Client: The target is a VOC family protein from Actinomycetes, possibly just one domain of it, and my binder is a nanobody.

Target sequence: MNALPTYSHVGITVPNVTEAIEWYRETFGYFLLAGPLEVHEDDSPLGKAAAGIYGAGFSRFQFAHMASADGAGFEIFEFDSPAYERRDESFEFWRSGINHFAVTAADVSAFAATVVAAGGKQRSEVVTTDAVKGFQIVYCEDPWGNVFEVCSHLYPYMWSL

Starting nanobody: QVQLQESGGGLVQPGGSLRLSCAASGSISGILVMGWYRQVPGKERELVATIERSGYTYFADSARGRFTISRGNAKNTVYLQMNNLKPEDTAVYYCWSAQLDGRFVTTWGQGTQVTVSS

Folding the sequences together gives this model.
Amino acid sequence: MNALPTYSHVGITVPNVTEAIEWYRETFGYFLLAGPLEVHEDDSPLGKAAAGIYGAGFSRFQFAHMASADGAGFEIFEFDSPAYERRDESFEFWRSGINHFAVTAADVSAFAATVVAAGGKQRSEVVTTDAVKGFQIVYCEDPWGNVFEVCSHLYPYMWSL
Amino acid sequence: QVQLQESGGGLVQPGGSLRLSCAASGSISGILVMGWYRQVPGKERELVATIERSGYTYFADSARGRFTISRGNAKNTVYLQMNNLKPEDTAVYYCWSAQLDGRFVTTWGQGTQVTVSS
């Protein structure tokens, strides 16, 4: 019998992994599992593994593993070489790639306010998607332009007909 | 398996203090984080504070500055010191933990009532 894959984690890239760890700890309540860990393009087992993933020329980066209270993983990367580059436009929603990630918080307006107070950004107004059931969403950014959605309820509950 | 047992709840006047205790037992070596949630009837449980294996502490805005969280010497007991209590702190307080026990598991205590009456 073959088990189906389940959701594991998302990764983000930031200019400073230590600052991002603290931000996600304080803002999202995520907790640190491991890191920051430093990786070099060298003959160590970790260096060889990273070269297999990124190809030659990455030289050096740091990364960390965090988790949410429900066990979903969150991976944070800081590349020293090649150097981190922030996108000029944080949300090119029509371009290929991962569009956003999302979290559930019962009070989306209050959580968006927390994000802004912590140096992030609220991108949209709060949108009510079902007034009877009280479903709401809002789009935000962390301080480094990574876009996420905040959903008021469990995803299947909000979007099943 | 981890089991959690709370104690220390009760009735207190506004401005008073209480100290909650949570004793963890069972497979405690795999605990990653412990903490406290609270629940007012008709509302969802809300996070109050956590303490990671490393000692890093987190507080919800409602608790920051008034509450502290700590671990006992054996690291299987977590304390929530609640100072300058207000009527809005009245709730059932639940100990909570997340741990690795062959898989990722979260555990709740039975809850202890805190009542702040004017």
């Amino acid at each position: 019998m073959n088990a189906l894959p389940t959701y594991s984690h998302v990764g983000i890239t930031v200019p400073n992994v230590t600052e991002a760890i603290e931000w996600y700890r304080e803002t999202f309540g995520y907790f640190l599992l491991a890191g920051p860990l430093e990786v070099h393009e060298d003959d160590s087992p970790l260096g060889k593994a990273a070269a297999g993933i990124y190809g030659a020329g990455f030289s050096r980066f740091q990364f960390a593993h965090m988790a949410s209270a429900d066990g979903a993983g969150f991976e944070i990367f800081e590349f020293d070489s090649p150097a981190y580059e922030r996108r000029d436009e944080s949300f090119e929603f029509w371009r290929s790639g991962i569009n956003h990630f999302a979290v559930t918080a019962a009070d989306v307006s209050a959580f968006a306010a927390t994000v802004v107070a912590a140096g992030g950004k609220q991108r949209s107004e709060v949108v009510t998607t079902d007034a009877v059931k009280g479903f709401q969403i809002v789009y935000c950014e962390d301080p480094w332009g990574n876009v996420f959605e905040v959903c008021s309820h469990l995803y299947p509950y909000m979007w099943s007909l | 398996q981890v089991q959690l047992q709370e104690s220390g709840g009760g009735l207190v006047q506004p401005g008073g203090s209480l100290r909650l205790s949570c004793a963890a037992s069972g497979s405690i070596s795999g605990i990653l984080v412990m903490g406290w949630y609270r629940q007012v009837p008709g509302k969802e449980r809300e996070l109050v504070a956590t303490i990671e294996r490393s000692g890093y502490t987190y507080f919800a805005d409602s608790a920051r500055g008034r509450f502290t969280i700590s671990r006992g010497n054996a690291k299987n007991t977590v304390y929530l010191q609640m100072n300058n209590l207000k009527p809005e702190d009245t709730a059932v307080y639940y100990c909570w933990s997340a741990q690795l026990d062959g898989r990722f598991v979260t555990t709740w205590g039975q809850g202890t009532q805190v009542t702040v009456s004017s």

Numbering runs sequentially along each chain rather than by an antibody scheme. What is the site like?

Consultant: It spans a helix carrying E22, R25 and E26, a loop with G29, a strand with F31, L32 and L33, and the stretch from S68 to G71. The nanobody's CDR2 faces the helix, while all three CDRs meet the target's F31. Every structure and outcome here is computed, not measured.

Client: The starting nanobody is the current lead. Should I prioritize Y56L?

Consultant: No, predicted binding falls. The binder's Y56, in CDR2, hydrogen-bonds to the target's E22 and rests against R25. Leucine has neither the hydroxyl nor the flat ring, and the mutant finds no reliable pose.

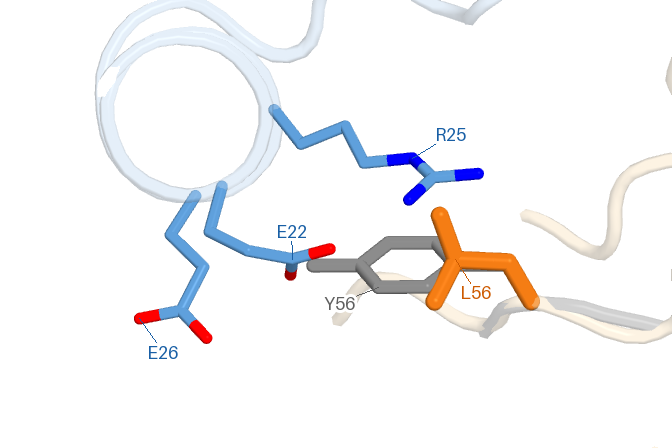
Y56L laid onto the earlier design's pose, with the old side chain gray, the new one orange and target E22, R25 and E26 blue. In every panel, a dashed line is a polar contact in that particular model; the text goes by what most predictions agree on, which may be fewer bonds.

Client: Does Y56W hold the target more firmly than the current lead?

Consultant: No, about as firmly in the prediction, so tyrosine stays. Tryptophan gives up the bond to the target's E22 but lies against R25 and E26. A broad aromatic face may make up for that bond.

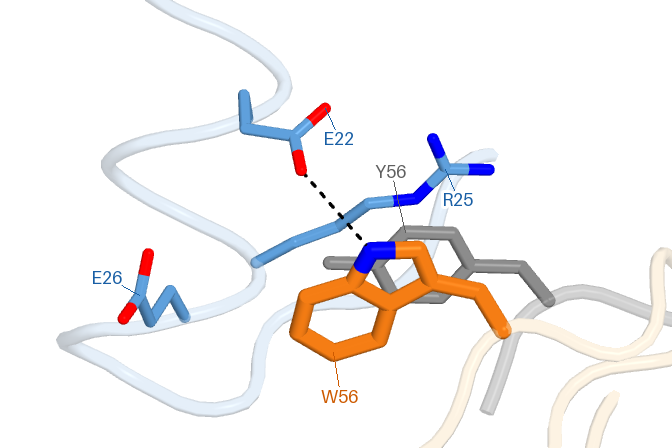
Y56W with target E22, R25 and E26.

Client: Does the Y56N version have improved binding?

Consultant: No, predicted binding declines. Asparagine can hydrogen-bond, but it is short and has no ring to lay against the target's R25. No dependable pose emerges, suggesting that polarity alone is insufficient.

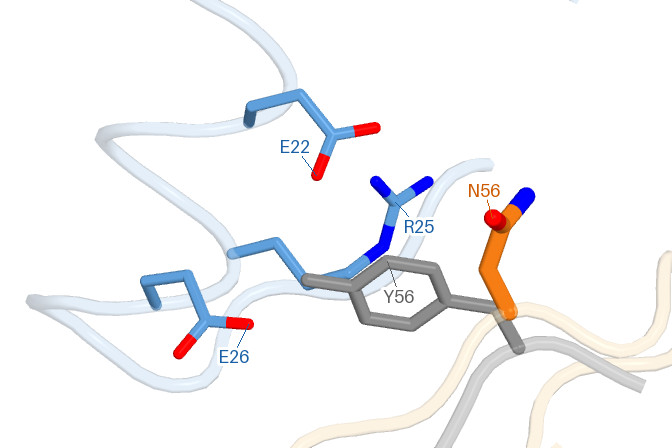
Y56N with target E22, R25 and E26.

Client: Is S54D an upgrade?

Consultant: Yes, a large predicted upgrade, and it becomes the current lead. Serine in CDR2 only grazes the target's R25, whereas aspartate forms a salt bridge with it, the likely source of the gain.

Neighbors shift too. The binder's L32 gains contact with the target's L33, and Y56 trades its bond to E22 for one to the E26 backbone. The binder's Y58 loses its own bond to that backbone and its contact with R25.

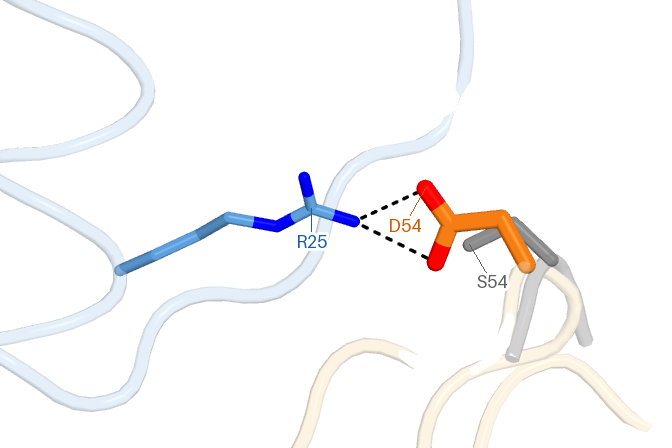
S54D with target R25.

Client: I only have budget for mutants that improve binding. Does Y56R qualify?

Consultant: It doesn't; predicted binding drops sharply. Tyrosine here leans on the target's R25 and bonds to the E26 backbone, while arginine yields no trustworthy pose. Despite the nearby glutamates, a positive charge beside R25 may be unwelcome, and the ring is gone too.

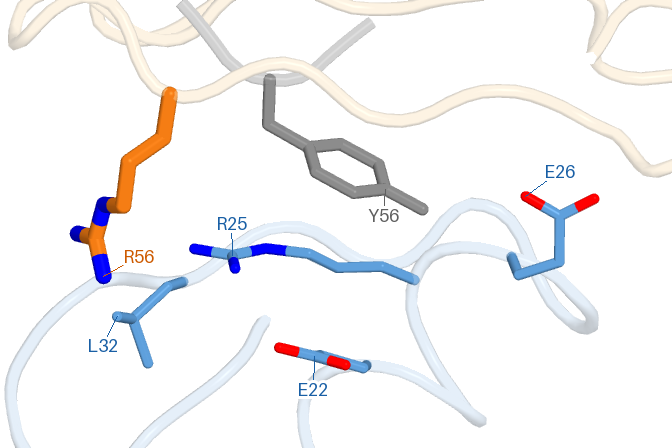
Y56R with target E22, R25, E26 and L32.

Client: Could D54Y cost the binder some grip?

Consultant: Yes, the modelled grip loosens. Tyrosine touches the target's L32 and hydrogen-bonds to the backbone of its L33, but these contacts apparently cannot repay the lost salt bridge with R25.

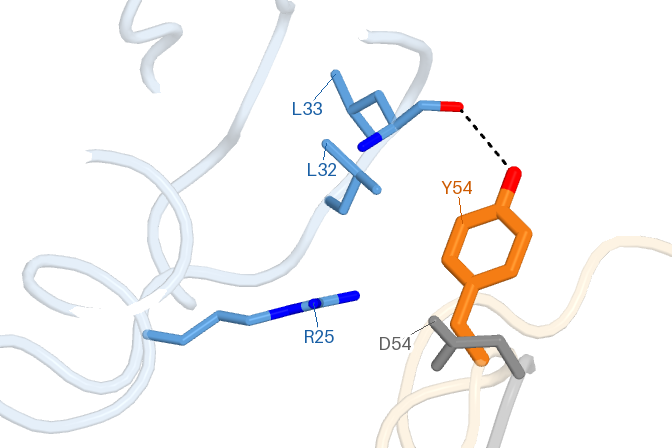
D54Y with target R25, L32 and L33.

Client: Should F104H be a priority?

Consultant: No, predicted binding falls steeply. The binder's F104, in CDR3, nestles against the target's F31, A69, D70 and G71. Histidine leaves the pose uncertain, perhaps because its smaller, more polar ring suits this largely nonpolar patch poorly.

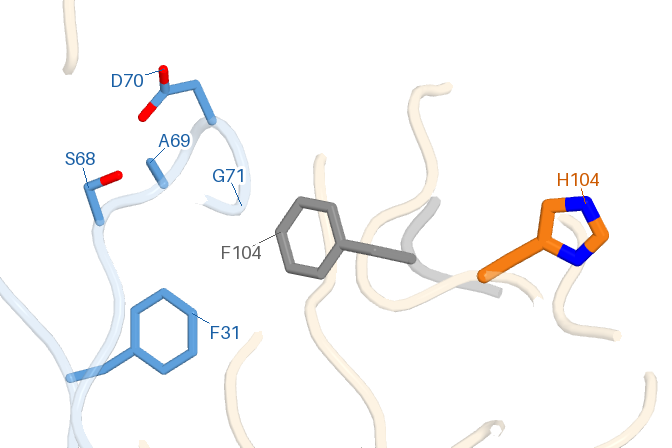
F104H with target F31, S68, A69, D70 and G71.

Client: Is the target bound more firmly with I28T?

Consultant: No, the predicted hold is about the same, so the swap isn't kept. Neither isoleucine nor threonine at this CDR1 position makes lasting contact with the target, which fits the flat result.

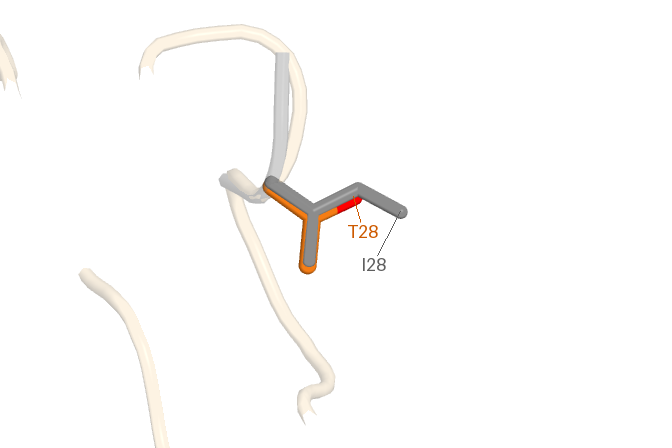
I28T, with no target residue close enough to draw.

Client: Compared with the current lead, does D54G improve binding?

Consultant: No, computed binding declines. Glycine has no side chain to pair with the target's R25. The binder's Y56 gains a hydrogen bond to E26, and its framework R64 a salt bridge to the same glutamate, but these don't seem to compensate.

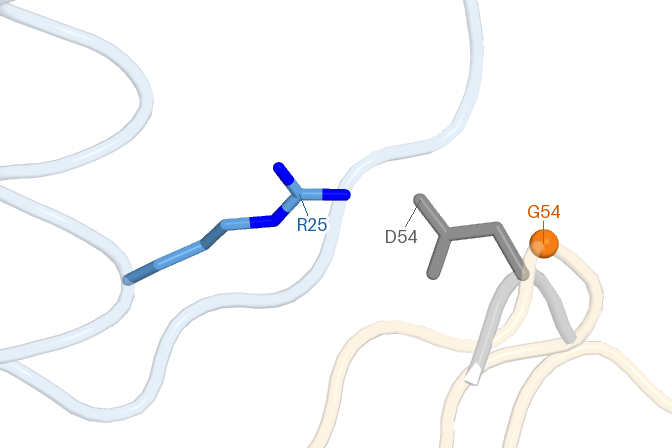
D54G with target R25.

Client: Would Y58R be an upgrade?

Consultant: Yes, it's a predicted upgrade and becomes the current lead, keeping S54D. Tyrosine at this CDR2 position sits against the target's E26 and G29. Arginine preserves those contacts and adds hydrogen bonds to the backbone of R25 and E26. Backbone oxygens near a helix's end are natural partners for arginine, which plausibly explains the gain. Meanwhile the binder's R64 forms a salt bridge with E26, and Y56 loses its backbone bond there.

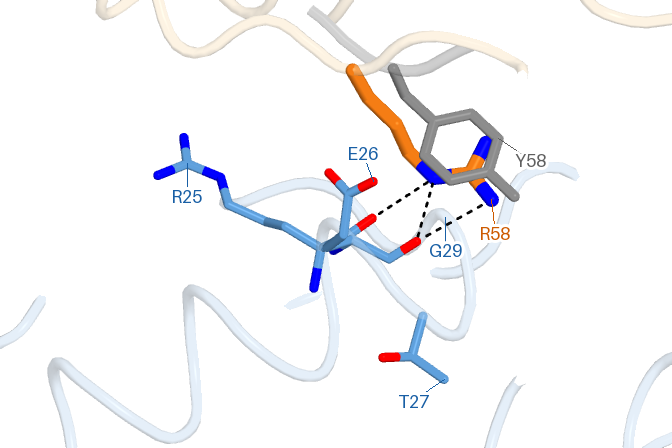
Y58R with target R25, E26, T27 and G29.

Client: Does Y56T earn a place in my budget?

Consultant: It doesn't; expected binding goes far down. In the current lead, Y56 simply lies against the target's R25. Threonine retains a hydroxyl yet gives no convincing pose, pointing again to the ring's importance.

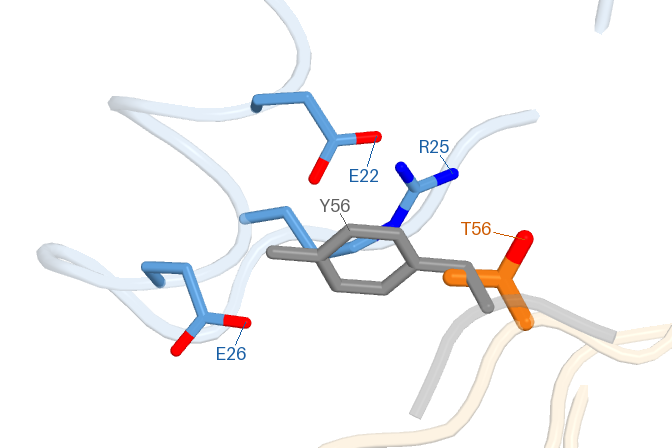
Y56T with target E22, R25 and E26.

Client: With R58 in place, could D54Y weaken the grip?

Consultant: Yes, the predicted grip loosens greatly. The salt bridge to the target's R25 disappears, and tyrosine now only brushes its L32 and L33. The target's L33 also loses its contact with the binder's L32 and its backbone bond with the binder's R53. Those extra losses may explain the steeper fall.

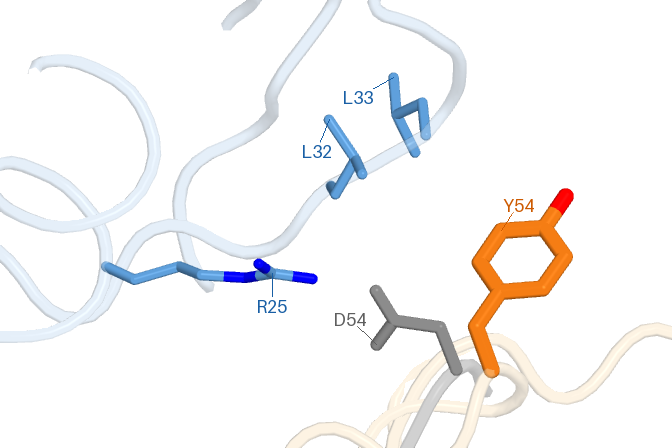
D54Y with target R25, L32 and L33.

Client: Should I put W96S high on my list?

Consultant: No, predicted binding falls heavily. The binder's W96, in CDR3, presses on the target's A69, while serine makes no stable contact. That seems a small loss for so large a drop. Tryptophan may also support the loop's shape, but the contacts can't establish that.

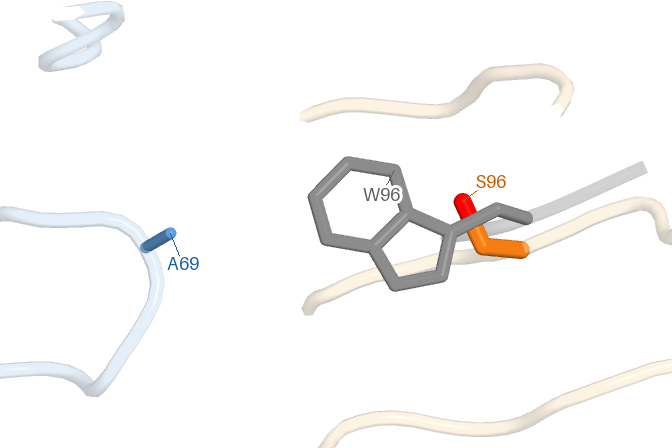
W96S with target A69.

Client: Does V33I give a firmer hold than the current lead?

Consultant: Yes, the modelled hold is firmer, and this becomes the current lead, alongside S54D and Y58R. Both side chains at this CDR1 position lean on the target's F31, so the contacts alone don't explain it. Isoleucine's extra carbon may fit against the ring more snugly.

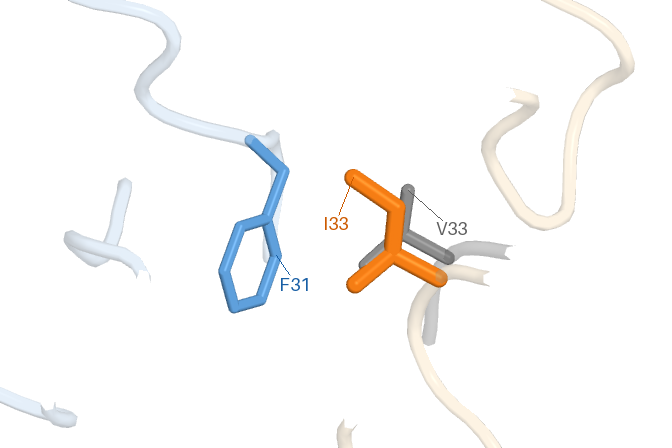
V33I with target F31.

Client: On this lead, does Y56L improve binding?

Consultant: No, predicted binding declines severely. Y56 now hydrogen-bonds to the target's E22 and E26 while lying against E22 and R25. Leucine cannot make those bonds and again produces no reliable pose. Hydrophobic bulk alone appears inadequate.

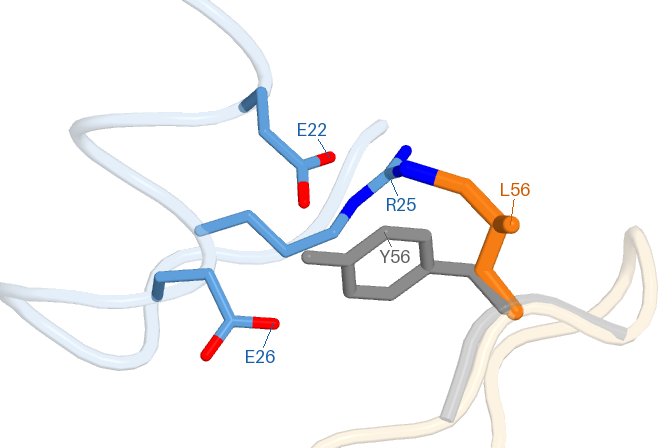
Y56L with target E22, R25 and E26.

Client: Is E52I an upgrade over the current lead?

Consultant: No, it's a major predicted downgrade. The binder's E52, in CDR2, forms a salt bridge with the target's R25, touches F31 and hydrogen-bonds to the backbone of the target's L32. Isoleucine might suit F31, but it can make neither polar interaction, and the pose becomes uncertain.

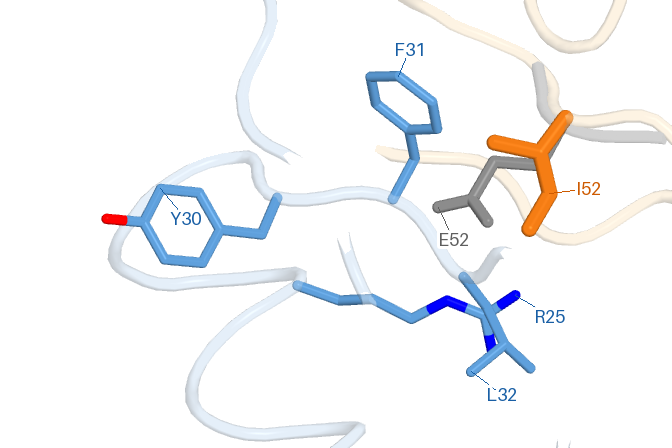
E52I laid onto the earlier design's pose, with target R25, Y30, F31 and L32.

Client: Does Y56E qualify for the budget?

Consultant: It doesn't; computed binding drops a long way. Glutamate still touches the target's R25, but it loses tyrosine's bonds to E22 and E26 and puts a negative charge close to E22. Repulsion probably compounds the loss of the ring.

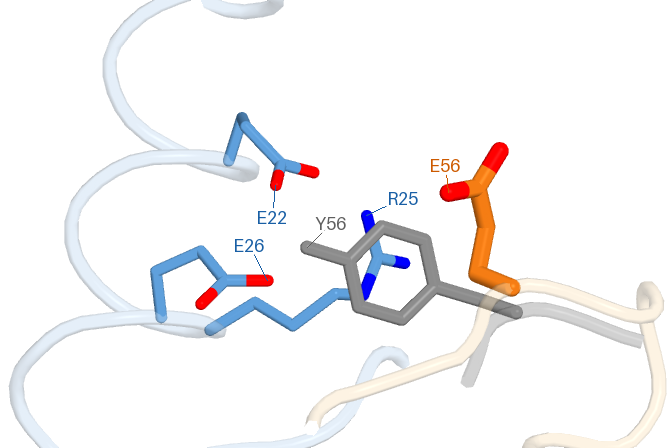
Y56E with target E22, R25 and E26.

Client: Could D54T cost some grip?

Consultant: Yes, the predicted grip loosens. Threonine merely skims the target's R25, and the binder's R53 loses its bond to the backbone of the target's L33. As with glycine and tyrosine, the missing negative charge is the likely cause.

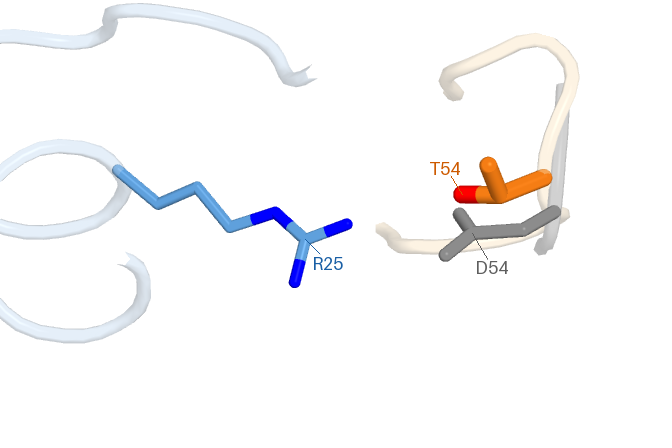
D54T with target R25.

Client: Which design comes out best overall?

Consultant: The one carrying V33I, S54D and Y58R. Its predicted binding is far better than the start's, and its interface is modelled with confidence.

Final nanobody: QVQLQESGGGLVQPGGSLRLSCAASGSISGILIMGWYRQVPGKERELVATIERDGYTRFADSARGRFTISRGNAKNTVYLQMNNLKPEDTAVYYCWSAQLDGRFVTTWGQGTQVTVSS

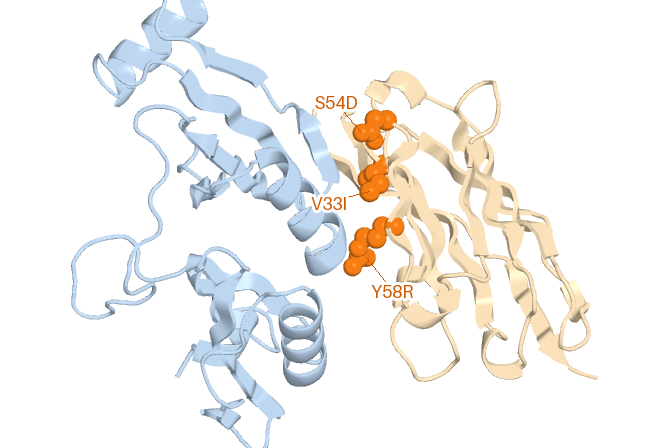
The whole final complex, with the target pale blue, the binder pale orange and the side chains that differ from the start as orange spheres.

Client: So what does this target want from a binder?

Consultant: The predictions favor acidic side chains at binder positions 52 and 54, both paired with the target's R25. Position 56 needs a large aromatic against the helix: tyrosine is retained, and tryptophan matches it in the starting design. Arginine is favored at 58, where it reaches the helix backbone, with the binder's R64 pairing with the target's E26.

Around the target's F31 and A69, the predictions favor substantial hydrophobic side chains: isoleucine at binder position 33, tryptophan at 96 and phenylalanine at 104. The binder's L32 also sits there and its R53 bonds to the neighboring strand, though neither is tested by a swap.

They argue against removing either acid, shrinking W96 or making F104 more polar. At 56, avoid small, aliphatic or charged replacements, since opposite charges lie side by side on the target's helix and a ring appears to suit that surface best.